Engineer: The target is the probable GTP-binding protein EngB from Staphylococcus saprophyticus subsp. saprophyticus.

Target sequence: MKVNPNEIELLISAVKPEQYPETGLSEVGLSGRSNVGKSTFINSMIGRKNMARTSQQPGKTQTLNFYNIDNQLVFVDVPGYGYAKVSKKQREAFGKMIEKYISQREELKLVIQLVDLRHNPTEDDILMYNYLKYYEIPTFVVATKEDKIAKGKVQKHLANIQQKLEMEPEDEIISYSSVKNNKQQQIWNVIEKYL

Starting minibinder sequence: RRRRRRNSPFRRELRRRYAAAGLSEKFFERFDQVHDLHEDLDRILADPSLSEEEKEAALNRAFAKVKGIRKALRDEADAH

Backbone model:
Amino acid sequence: MKVNPNEIELLISAVKPEQYPETGLSEVGLSGRSNVGKSTFINSMIGRKNMARTSQQPGKTQTLNFYNIDNQLVFVDVPGYGYAKVSKKQREAFGKMIEKYISQREELKLVIQLVDLRHNPTEDDILMYNYLKYYEIPTFVVATKEDKIAKGKVQKHLANIQQKLEMEPEDEIISYSSVKNNKQQQIWNVIEKYL
Amino acid sequence: RRRRRRNSPFRRELRRRYAAAGLSEKFFERFDQVHDLHEDLDRILADPSLSEEEKEAALNRAFAKVKGIRKALRDEADAH
Repeated sequence: MKVNPNEIELLISAVKPEQYPETGLSEVGLSGRSNVGKSTFINSMIGRKNMARTSQQPGKTQTLNFYNIDNQLVFVDVPGYGYAKVSKKQREAFGKMIEKYISQREELKLVIQLVDLRHNPTEDDILMYNYLKYYEIPTFVVATKEDKIAKGKVQKHLANIQQKLEMEPEDEIISYSSVKNNKQQQIWNVIEKYL
Repeated sequence: RRRRRRNSPFRRELRRRYAAAGLSEKFFERFDQVHDLHEDLDRILADPSLSEEEKEAALNRAFAKVKGIRKALRDEADAH
């Protein structure tokens, strides 16, 4: 897939279904912990700098950010999972927004779950993966920051992540460096299977 | 209008795949089990009498059950 970096637009920041854009395009959700490099991943995939921004601030309303990607699909930046140790109120708000989106949005075709290649998946990563499978959402795991791992160790780290997440056989995993943009087309090839 | 998970395009496609494998009745039986587990998860998360540790343990048990059901469905489909 070829993406014109000049034809990329933030459509809306939504908190409820009435605000979701009506584009007619397939949607790909992007999930991960706030420090996993989700904004950098988005920018590397679309060939822009600073289009996707860090929006995960304490005390700020969490939103779904819809990016029109060259009129070919929509990336939906899903708020980072904050299940770890949270108040009942925070958990309920996150759960309701995500549940409405992933369970009801017909345009959602795939969720890309970003994890950090350098480390074992956190309990939050495992919990999120289990939630996605509980909701029966097609899931593609991208292990970021490949440039931080010696090339000969990459496959060991991938296998460990697959094992710790207990990944279902139909779900794919790919390591990636947003800095090097070294597997952009391979990632697009996976995404296209779900469009 | 097809916003509910039961009637989503994802769910309809899964139903078609297992029907093609001749597993329609088993699909519905196991799907009902997943539905029951979904209700249990909501109950667990909403229960104010459970500690966070108790909720995590119950969630993990519910996830393991769903995973087992999905594996059984895949194994039956692959046998055809």

Analyst: All structures and outcomes here are computed predictions, with no experimental confirmation.

Engineer: The starting binder has no reliable pose, so its Lys67 and Arg74, in helix 3, have no assignable contacts. After K67V/R74N, does it attach better?

Analyst: No, it is predicted to attach as poorly as before. The pose remains uncertain, and the start stays the running best.

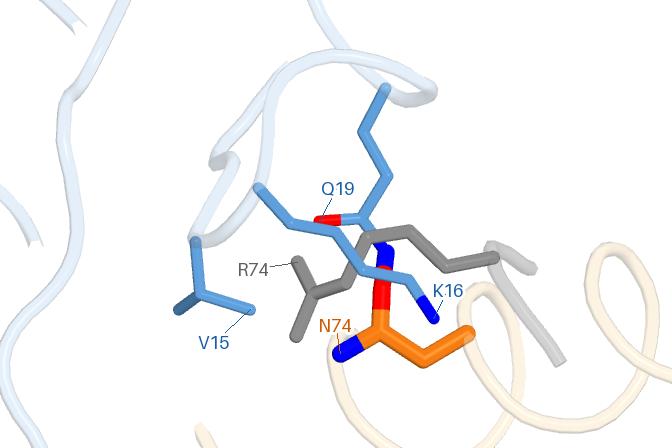
R74N near target Val15, Lys16 and Gln19, with the old binder overlaid on the new pose, the old side chain gray, the new one orange and target residues blue. Dashes in these pictures mark polar contacts in a single prediction; a bond that most other predictions lack is treated as absent in the text.

Engineer: F10Q/F63H replaces phenylalanines in helices 1 and 3, also without known partners. Does binding go down?

Analyst: No, predicted binding stays equally poor. There is still no dependable pose to interpret.

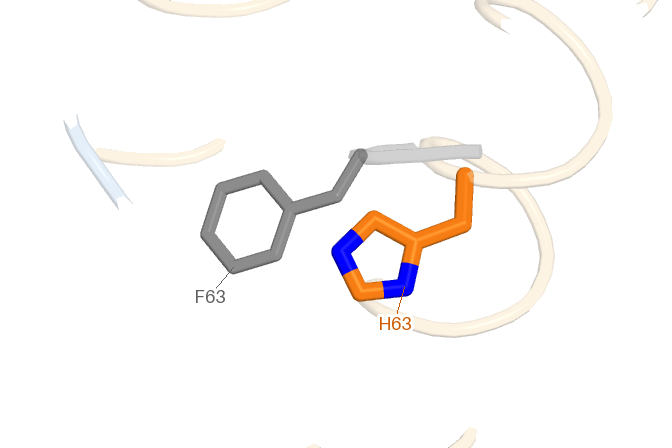
F63H in overlay, with no target residue close enough to draw.

Engineer: E56F/L59Y puts aromatic rings at two helix 3 positions with undefined contacts. Does this variant hold on more tightly?

Analyst: Seemingly not; its predicted grip is just as weak. The binder still has no settled placement, so the start is retained.

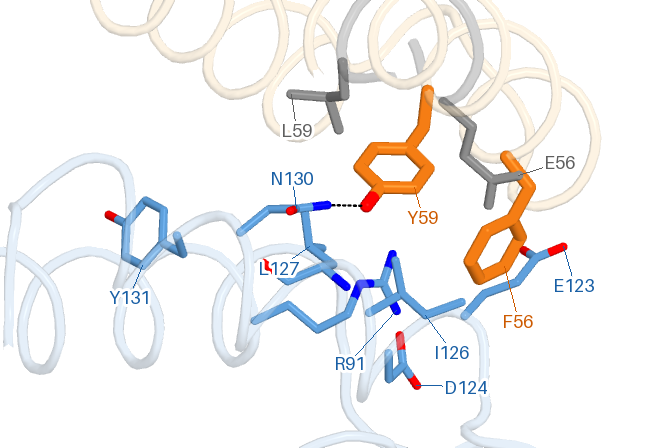
E56F/L59Y with target residues including Arg91, Leu127, Asn130 and Tyr131.

Engineer: R5I/F31H changes the N-terminal loop and helix 2, again with no earlier contacts to go on. How does it compare with the running best?

Analyst: It is predicted to bind far more tightly and becomes the running best. A credible pose appears, yet binder Ile5 only grazes target Glu136, and binder His31 has no consistent partner. These contacts don't explain the gain, and neither mutation can be credited alone.

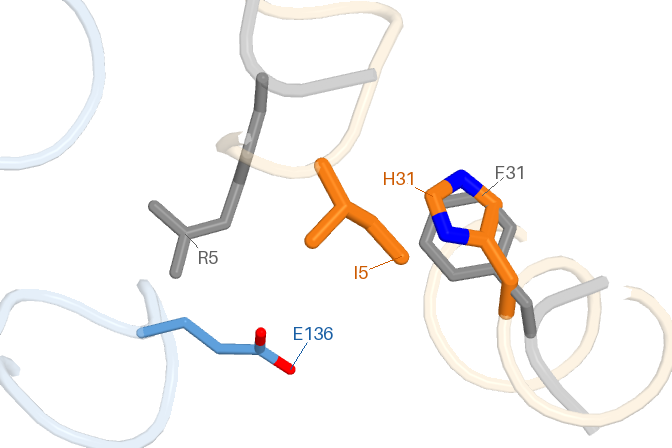
R5I/F31H in overlay, beside target Glu136.

Engineer: Binder Arg6 hydrogen-bonds to the target backbone at Ile102, Arg105 and Leu108 and rests against Ile137. Binder Arg11 forms a salt bridge with target Glu136, while binder Phe28 and Leu45 lack stable contacts. Does R6Y/R11M/F28E/L45R attach better?

Analyst: No, predicted attachment is about as before, so the running best stands. Binder Tyr6 keeps the bonds to target Ile102 and Arg105. Binder Met11 gives up the salt bridge, while the new Arg45 forms one with target Glu99. Gains and losses may cancel.

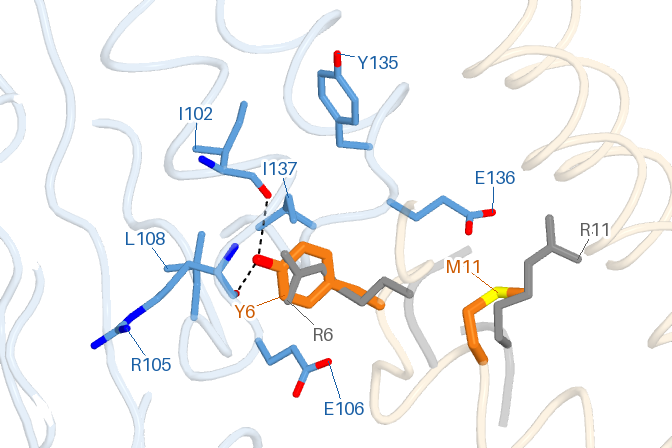
R6Y/R11M with target residues including Ile102, Arg105, Leu108 and Glu136.

Engineer: Binder His38 lies against target Tyr134 and hydrogen-bonds to its backbone, and binder Leu59 packs against target Tyr131. Does binding drop with H38F/L59I?

Analyst: Yes, predicted binding drops sharply, and the pose changes. Binder Phe38 keeps the packing, but its ring has no polar atom for the hydrogen bond. Binder Ile59, branched closer to the backbone than leucine, scarcely reaches target Tyr131. Either loss could matter.

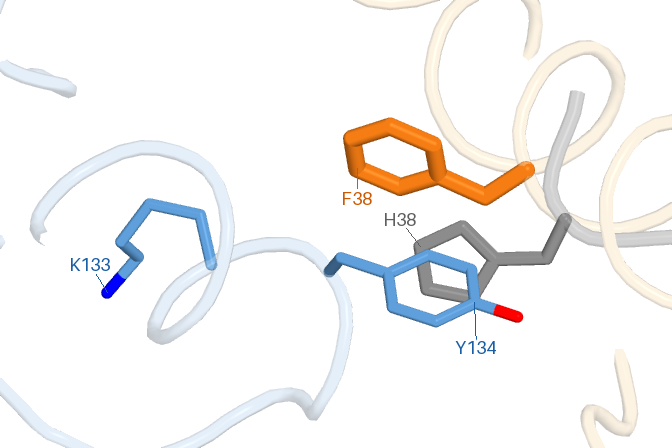
H38F in overlay, with target Lys133 and Tyr134.

Engineer: Binder Val34 and Ala62 only brush target Glu136 and Tyr134, respectively. Does V34H/A62M hold on more tightly?

Analyst: Seemingly not; its modelled grip loosens greatly, and no reliable pose remains. There may be too little room for the larger side chains, though no contacts are available to confirm that.

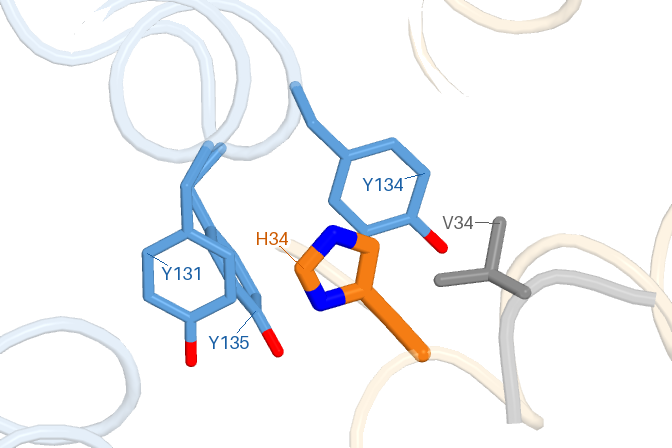
V34H in overlay, with target Tyr131, Tyr134 and Tyr135.

Engineer: Binder Arg4 has no regular partner, and Arg11 still pairs with target Glu136. How does R4L/R11M bind compared with the running best?

Analyst: It is predicted to bind more tightly, and both mutations carry forward. Binder Leu4 settles against target Glu106, while Met11 makes no lasting contact. Binder Ser8 and Pro9 gain packing against target Tyr194 and Lys193, respectively. A better-seated N-terminal segment may outweigh the lost salt bridge.

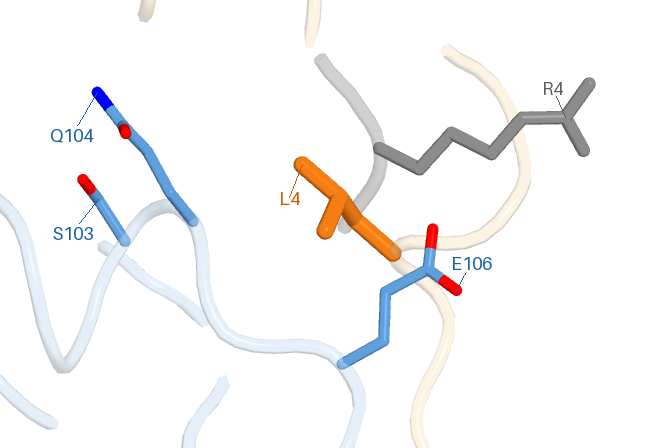
R4L in overlay, with target Ser103, Gln104 and Glu106.

Engineer: Binder Leu4 and Leu59 rest on target Glu106 and Tyr131, while binder Ala20 and Ala46 have no stable contacts. Does L4R/A20R/A46E/L59K lower binding?

Analyst: Yes, by a large margin in the prediction. Binder Arg4 gains a salt bridge to target Glu106 and Lys59 a hydrogen bond to target Tyr131, but binder Arg6 and Ser8 lose contact with target Pro138. The polar links may be poor substitutes for leucine packing, since taking charged groups out of water is costly.

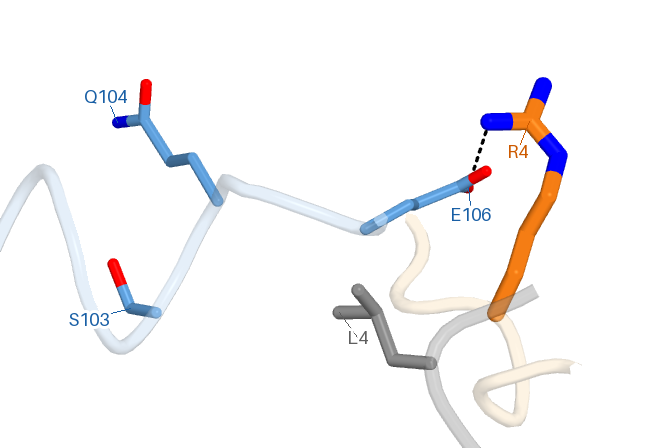
L4R with target Ser103, Gln104 and Glu106.

Engineer: Binder Arg1 has no persistent contact, and Ser8 sits against target Pro138 and Tyr194. After R1L/S8A, is attachment better?

Analyst: No, predicted attachment is much worse, and the pose becomes uncertain. That leaves no contacts to show which mutation is responsible.

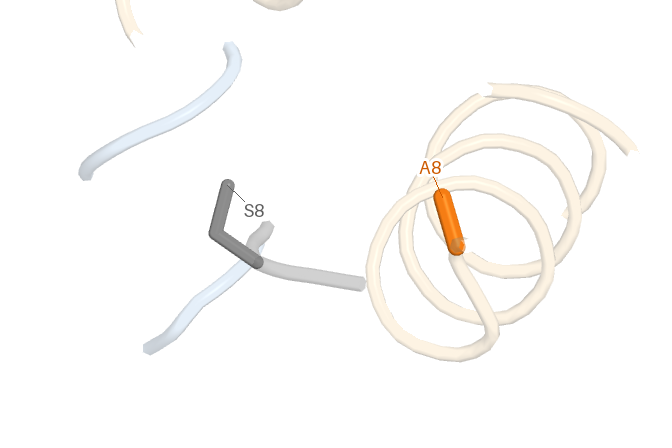
S8A in overlay, with no target residue near enough to show.

Engineer: Binder Phe10 touches target Glu170, and binder Phe63 nestles among target Leu127, Asn130, Tyr131 and Tyr134. Does F10K/F63M grip more tightly?

Analyst: Seemingly not; the predicted grip is far looser. Binder Lys10 still touches target Glu170, but Met63 no longer reaches target Leu127 or Tyr131. A broad ring probably covers this largely hydrophobic patch better than a flexible chain, although F10K may contribute.

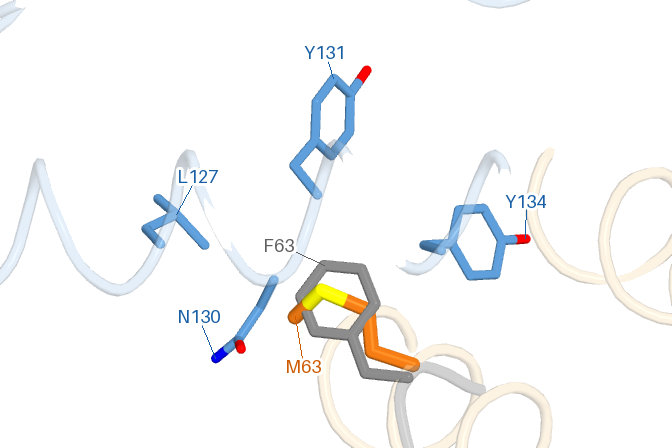
F63M with target Leu127, Asn130, Tyr131 and Tyr134.

Engineer: Besides the Phe10 contact, binder Arg12 hydrogen-bonds to the backbone of target Lys193, His31 now to target Glu136, and His38 to the backbone of target Tyr134. How does F10H/R12W/H31N/H38V compare?

Analyst: It is predicted to bind far more weakly than the running best and has no trustworthy pose. Disturbing several hydrogen bonds at once is a plausible cause, but the mutations can't be separated.

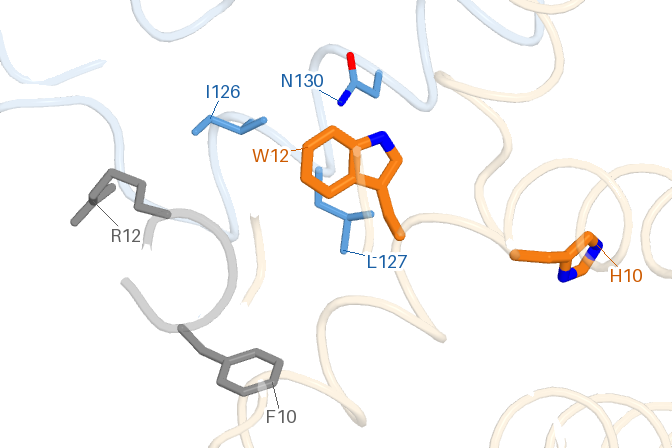
F10H/R12W in overlay, with target Ile126, Leu127 and Asn130.

Engineer: Binder Arg3 has no steady partner, Leu4 meets target Glu106, and Glu52 skims target Ser87 and Lys88. Binder Arg74 forms salt bridges with target Glu168 and Glu170 and lies on Pro169. Does R3F/L4T/E52N/R74E attach better?

Analyst: No, it is predicted to attach far less well, with no definite placement. A glutamate at binder position 74 would probably be repelled by that acidic target loop, though the other mutations may share the blame.

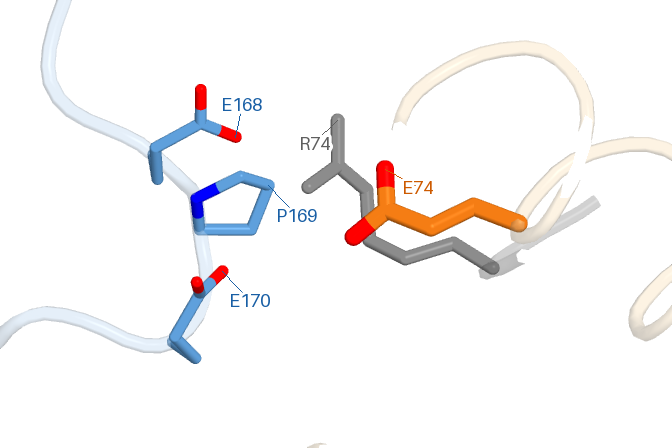
R74E with target Glu168, Pro169 and Glu170.

Engineer: Binder Val34 now packs against target Glu136, and binder Asn60 has no consistent contact. Does binding fall with V34I/N60L?

Analyst: No, predicted binding stays level, and the running best is unchanged. The pose shifts: binder Ile34 loses its contact, Leu60 grazes target Leu127, and binder Arg6 and Met11 pick up target Glu136. The rearrangement may compensate for what is lost.

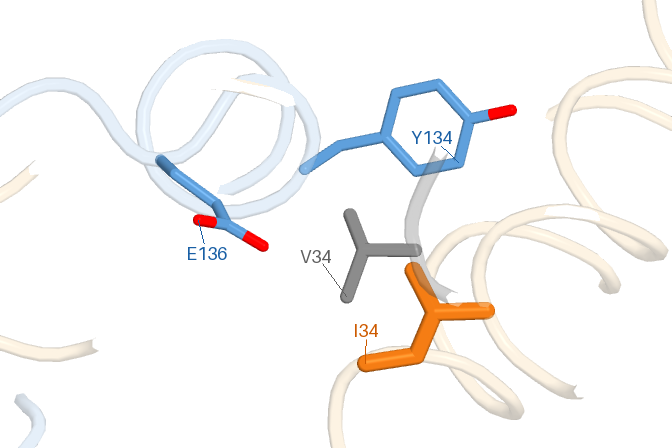
V34I with target Tyr134 and Glu136.

Engineer: Binder Arg6 bonds to the target backbone at Ile102, Arg105 and Leu108, and binder Ser8 touches target Pro138 and Tyr194. Does R6Y/S8A hold more tightly?

Analyst: Seemingly not; its computed grip is similar, and it isn't kept. Binder Tyr6 trades those bonds for packing against target Glu136, and Ala8 keeps target Pro138. New hydrogen bonds from binder Arg3 and Lys67 to the target backbone at Ser103 and Glu166 may offset the loss. Ala8 is tolerated here, which casts suspicion on R1L, or the pairing, in R1L/S8A.

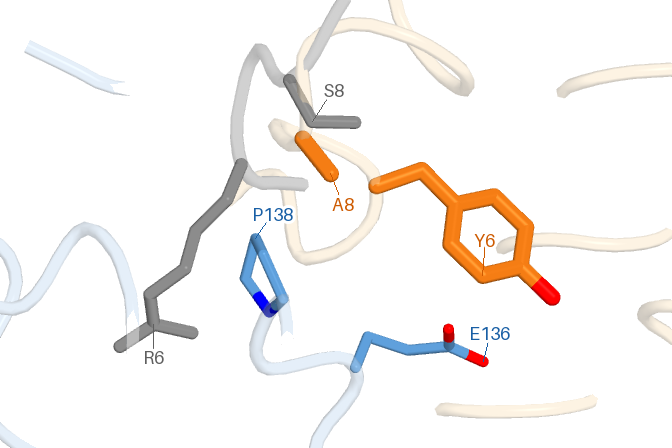
R6Y/S8A in overlay, with target Glu136 and Pro138.

Engineer: Binder Ile5 and Asp40 lack stable contacts, Val34 rests on target Glu136, and Lys67 forms a salt bridge with target Glu166. How does I5P/V34T/D40E/K67N compare with the running best?

Analyst: It is predicted to bind much more weakly. In a shifted pose, binder Thr34 makes a backbone hydrogen bond to target Tyr134, but Asn67 lacks the salt bridge, and binder Arg6 loses its bonds to target Arg105 and Leu108. Both the lost charge and a loop constrained by proline could contribute.

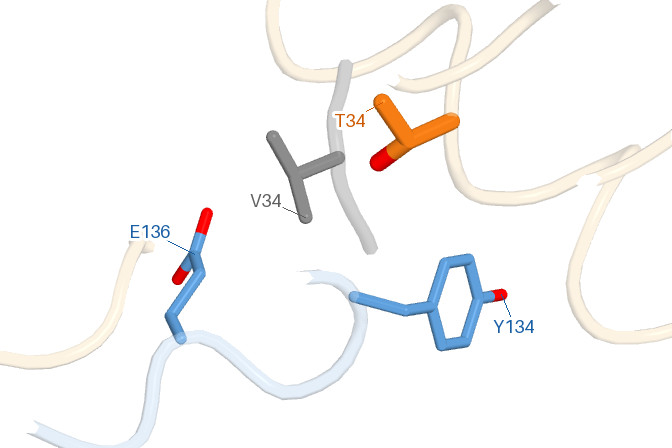
V34T with target Tyr134 and Glu136.

Engineer: Binder Ser8 contacts target Pro138 and Tyr194. Binder Phe28 has no regular partner, while Leu37 and Leu45 just brush target Tyr134 and Arg91, respectively. After S8A/F28E/L37V/L45R, does the binder attach better?

Analyst: Yes, slightly better in the prediction, making this the running best. Binder Arg45 forms a salt bridge with target Glu99, and Ala8 retains target Pro138. Binder Glu28 and Val37 engage about as little as their predecessors. The charge pair may help, but it also appears in R6Y/R11M/F28E/L45R with no net gain.

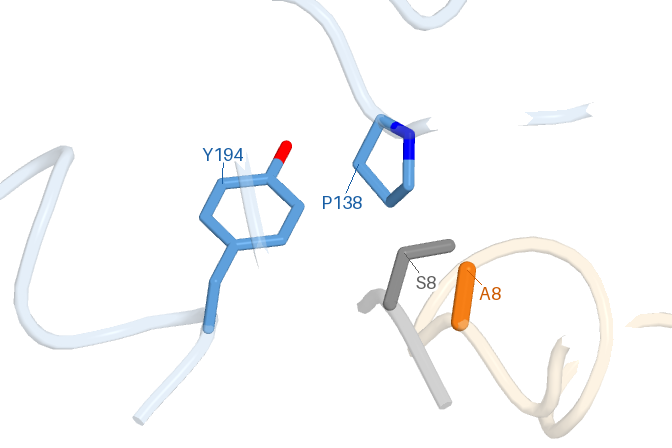
S8A with target Pro138 and Tyr194.

Engineer: Binder His38 bonds to the backbone of target Tyr134 and packs against it and Tyr135. Binder Arg70 forms salt bridges with target Glu136, Glu168 and Glu170, but sits near the target's like-charged Lys133. Does H38L/R70Q reduce binding?

Analyst: Yes, predicted binding falls steeply, and the pose is no longer reliable. Leucine's side chain cannot hydrogen-bond and glutamine has no charge, so either change, or both, may remove an anchor.

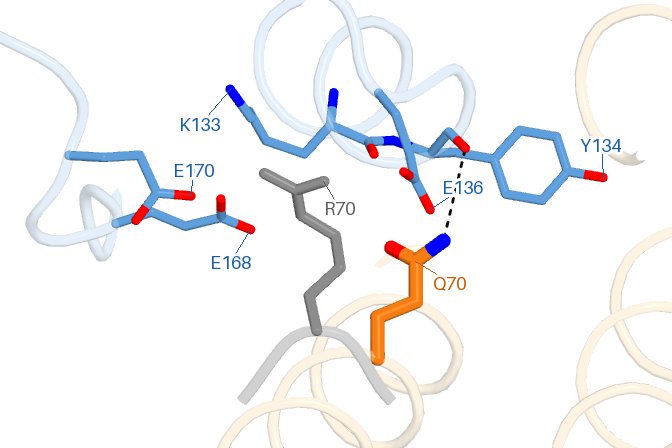
R70Q with target Lys133, Tyr134, Glu136, Glu168 and Glu170.

Engineer: Which design is best overall?

Analyst: The one combining R5I/F31H, R4L/R11M and S8A/F28E/L37V/L45R. It has a confidently modelled interface and is predicted to bind far better than the start.

Its sequence is: RRRLIRNAPFMRELRRRYAAAGLSEKFEERHDQVHDVHEDLDRIRADPSLSEEEKEAALNRAFAKVKGIRKALRDEADAH

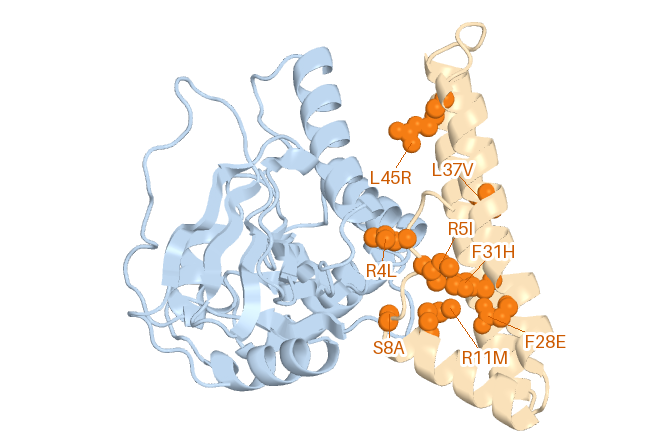
The whole final complex, with the target pale blue, the binder pale orange and side chains that differ from the start as orange spheres.

Engineer: What does this target want from a binder?

Analyst: The predictions favor hydrophobic packing on the target helix bearing Leu127, Tyr131 and Tyr134. The binder supplies an aromatic Phe63, supported by Leu41, Leu59, Ala62 and Val66, while His38 combines packing with a hydrogen bond to the target backbone.

Around that patch, they favor positive side chains facing the target's glutamates: binder Lys67, Arg70 and Arg74 along the target loop from Glu166 to Glu170, and, less certainly, binder Arg45 at target Glu99. Binder His31 and Arg70 also engage target Glu136. In the binder's loop, the favored design has Leu4 against target Glu106 and a small residue at position 8 against target Pro138. Binder Arg6 bonds to the target backbone, though variants with tyrosine there fare similarly.

They disfavor variants that make binder position 38 nonpolar, replace Leu59 or Phe63, enlarge positions 34 and 62 together, or remove the positive charge at 67, 70 or 74. Every variant combines mutations, so each of these preferences is an inference.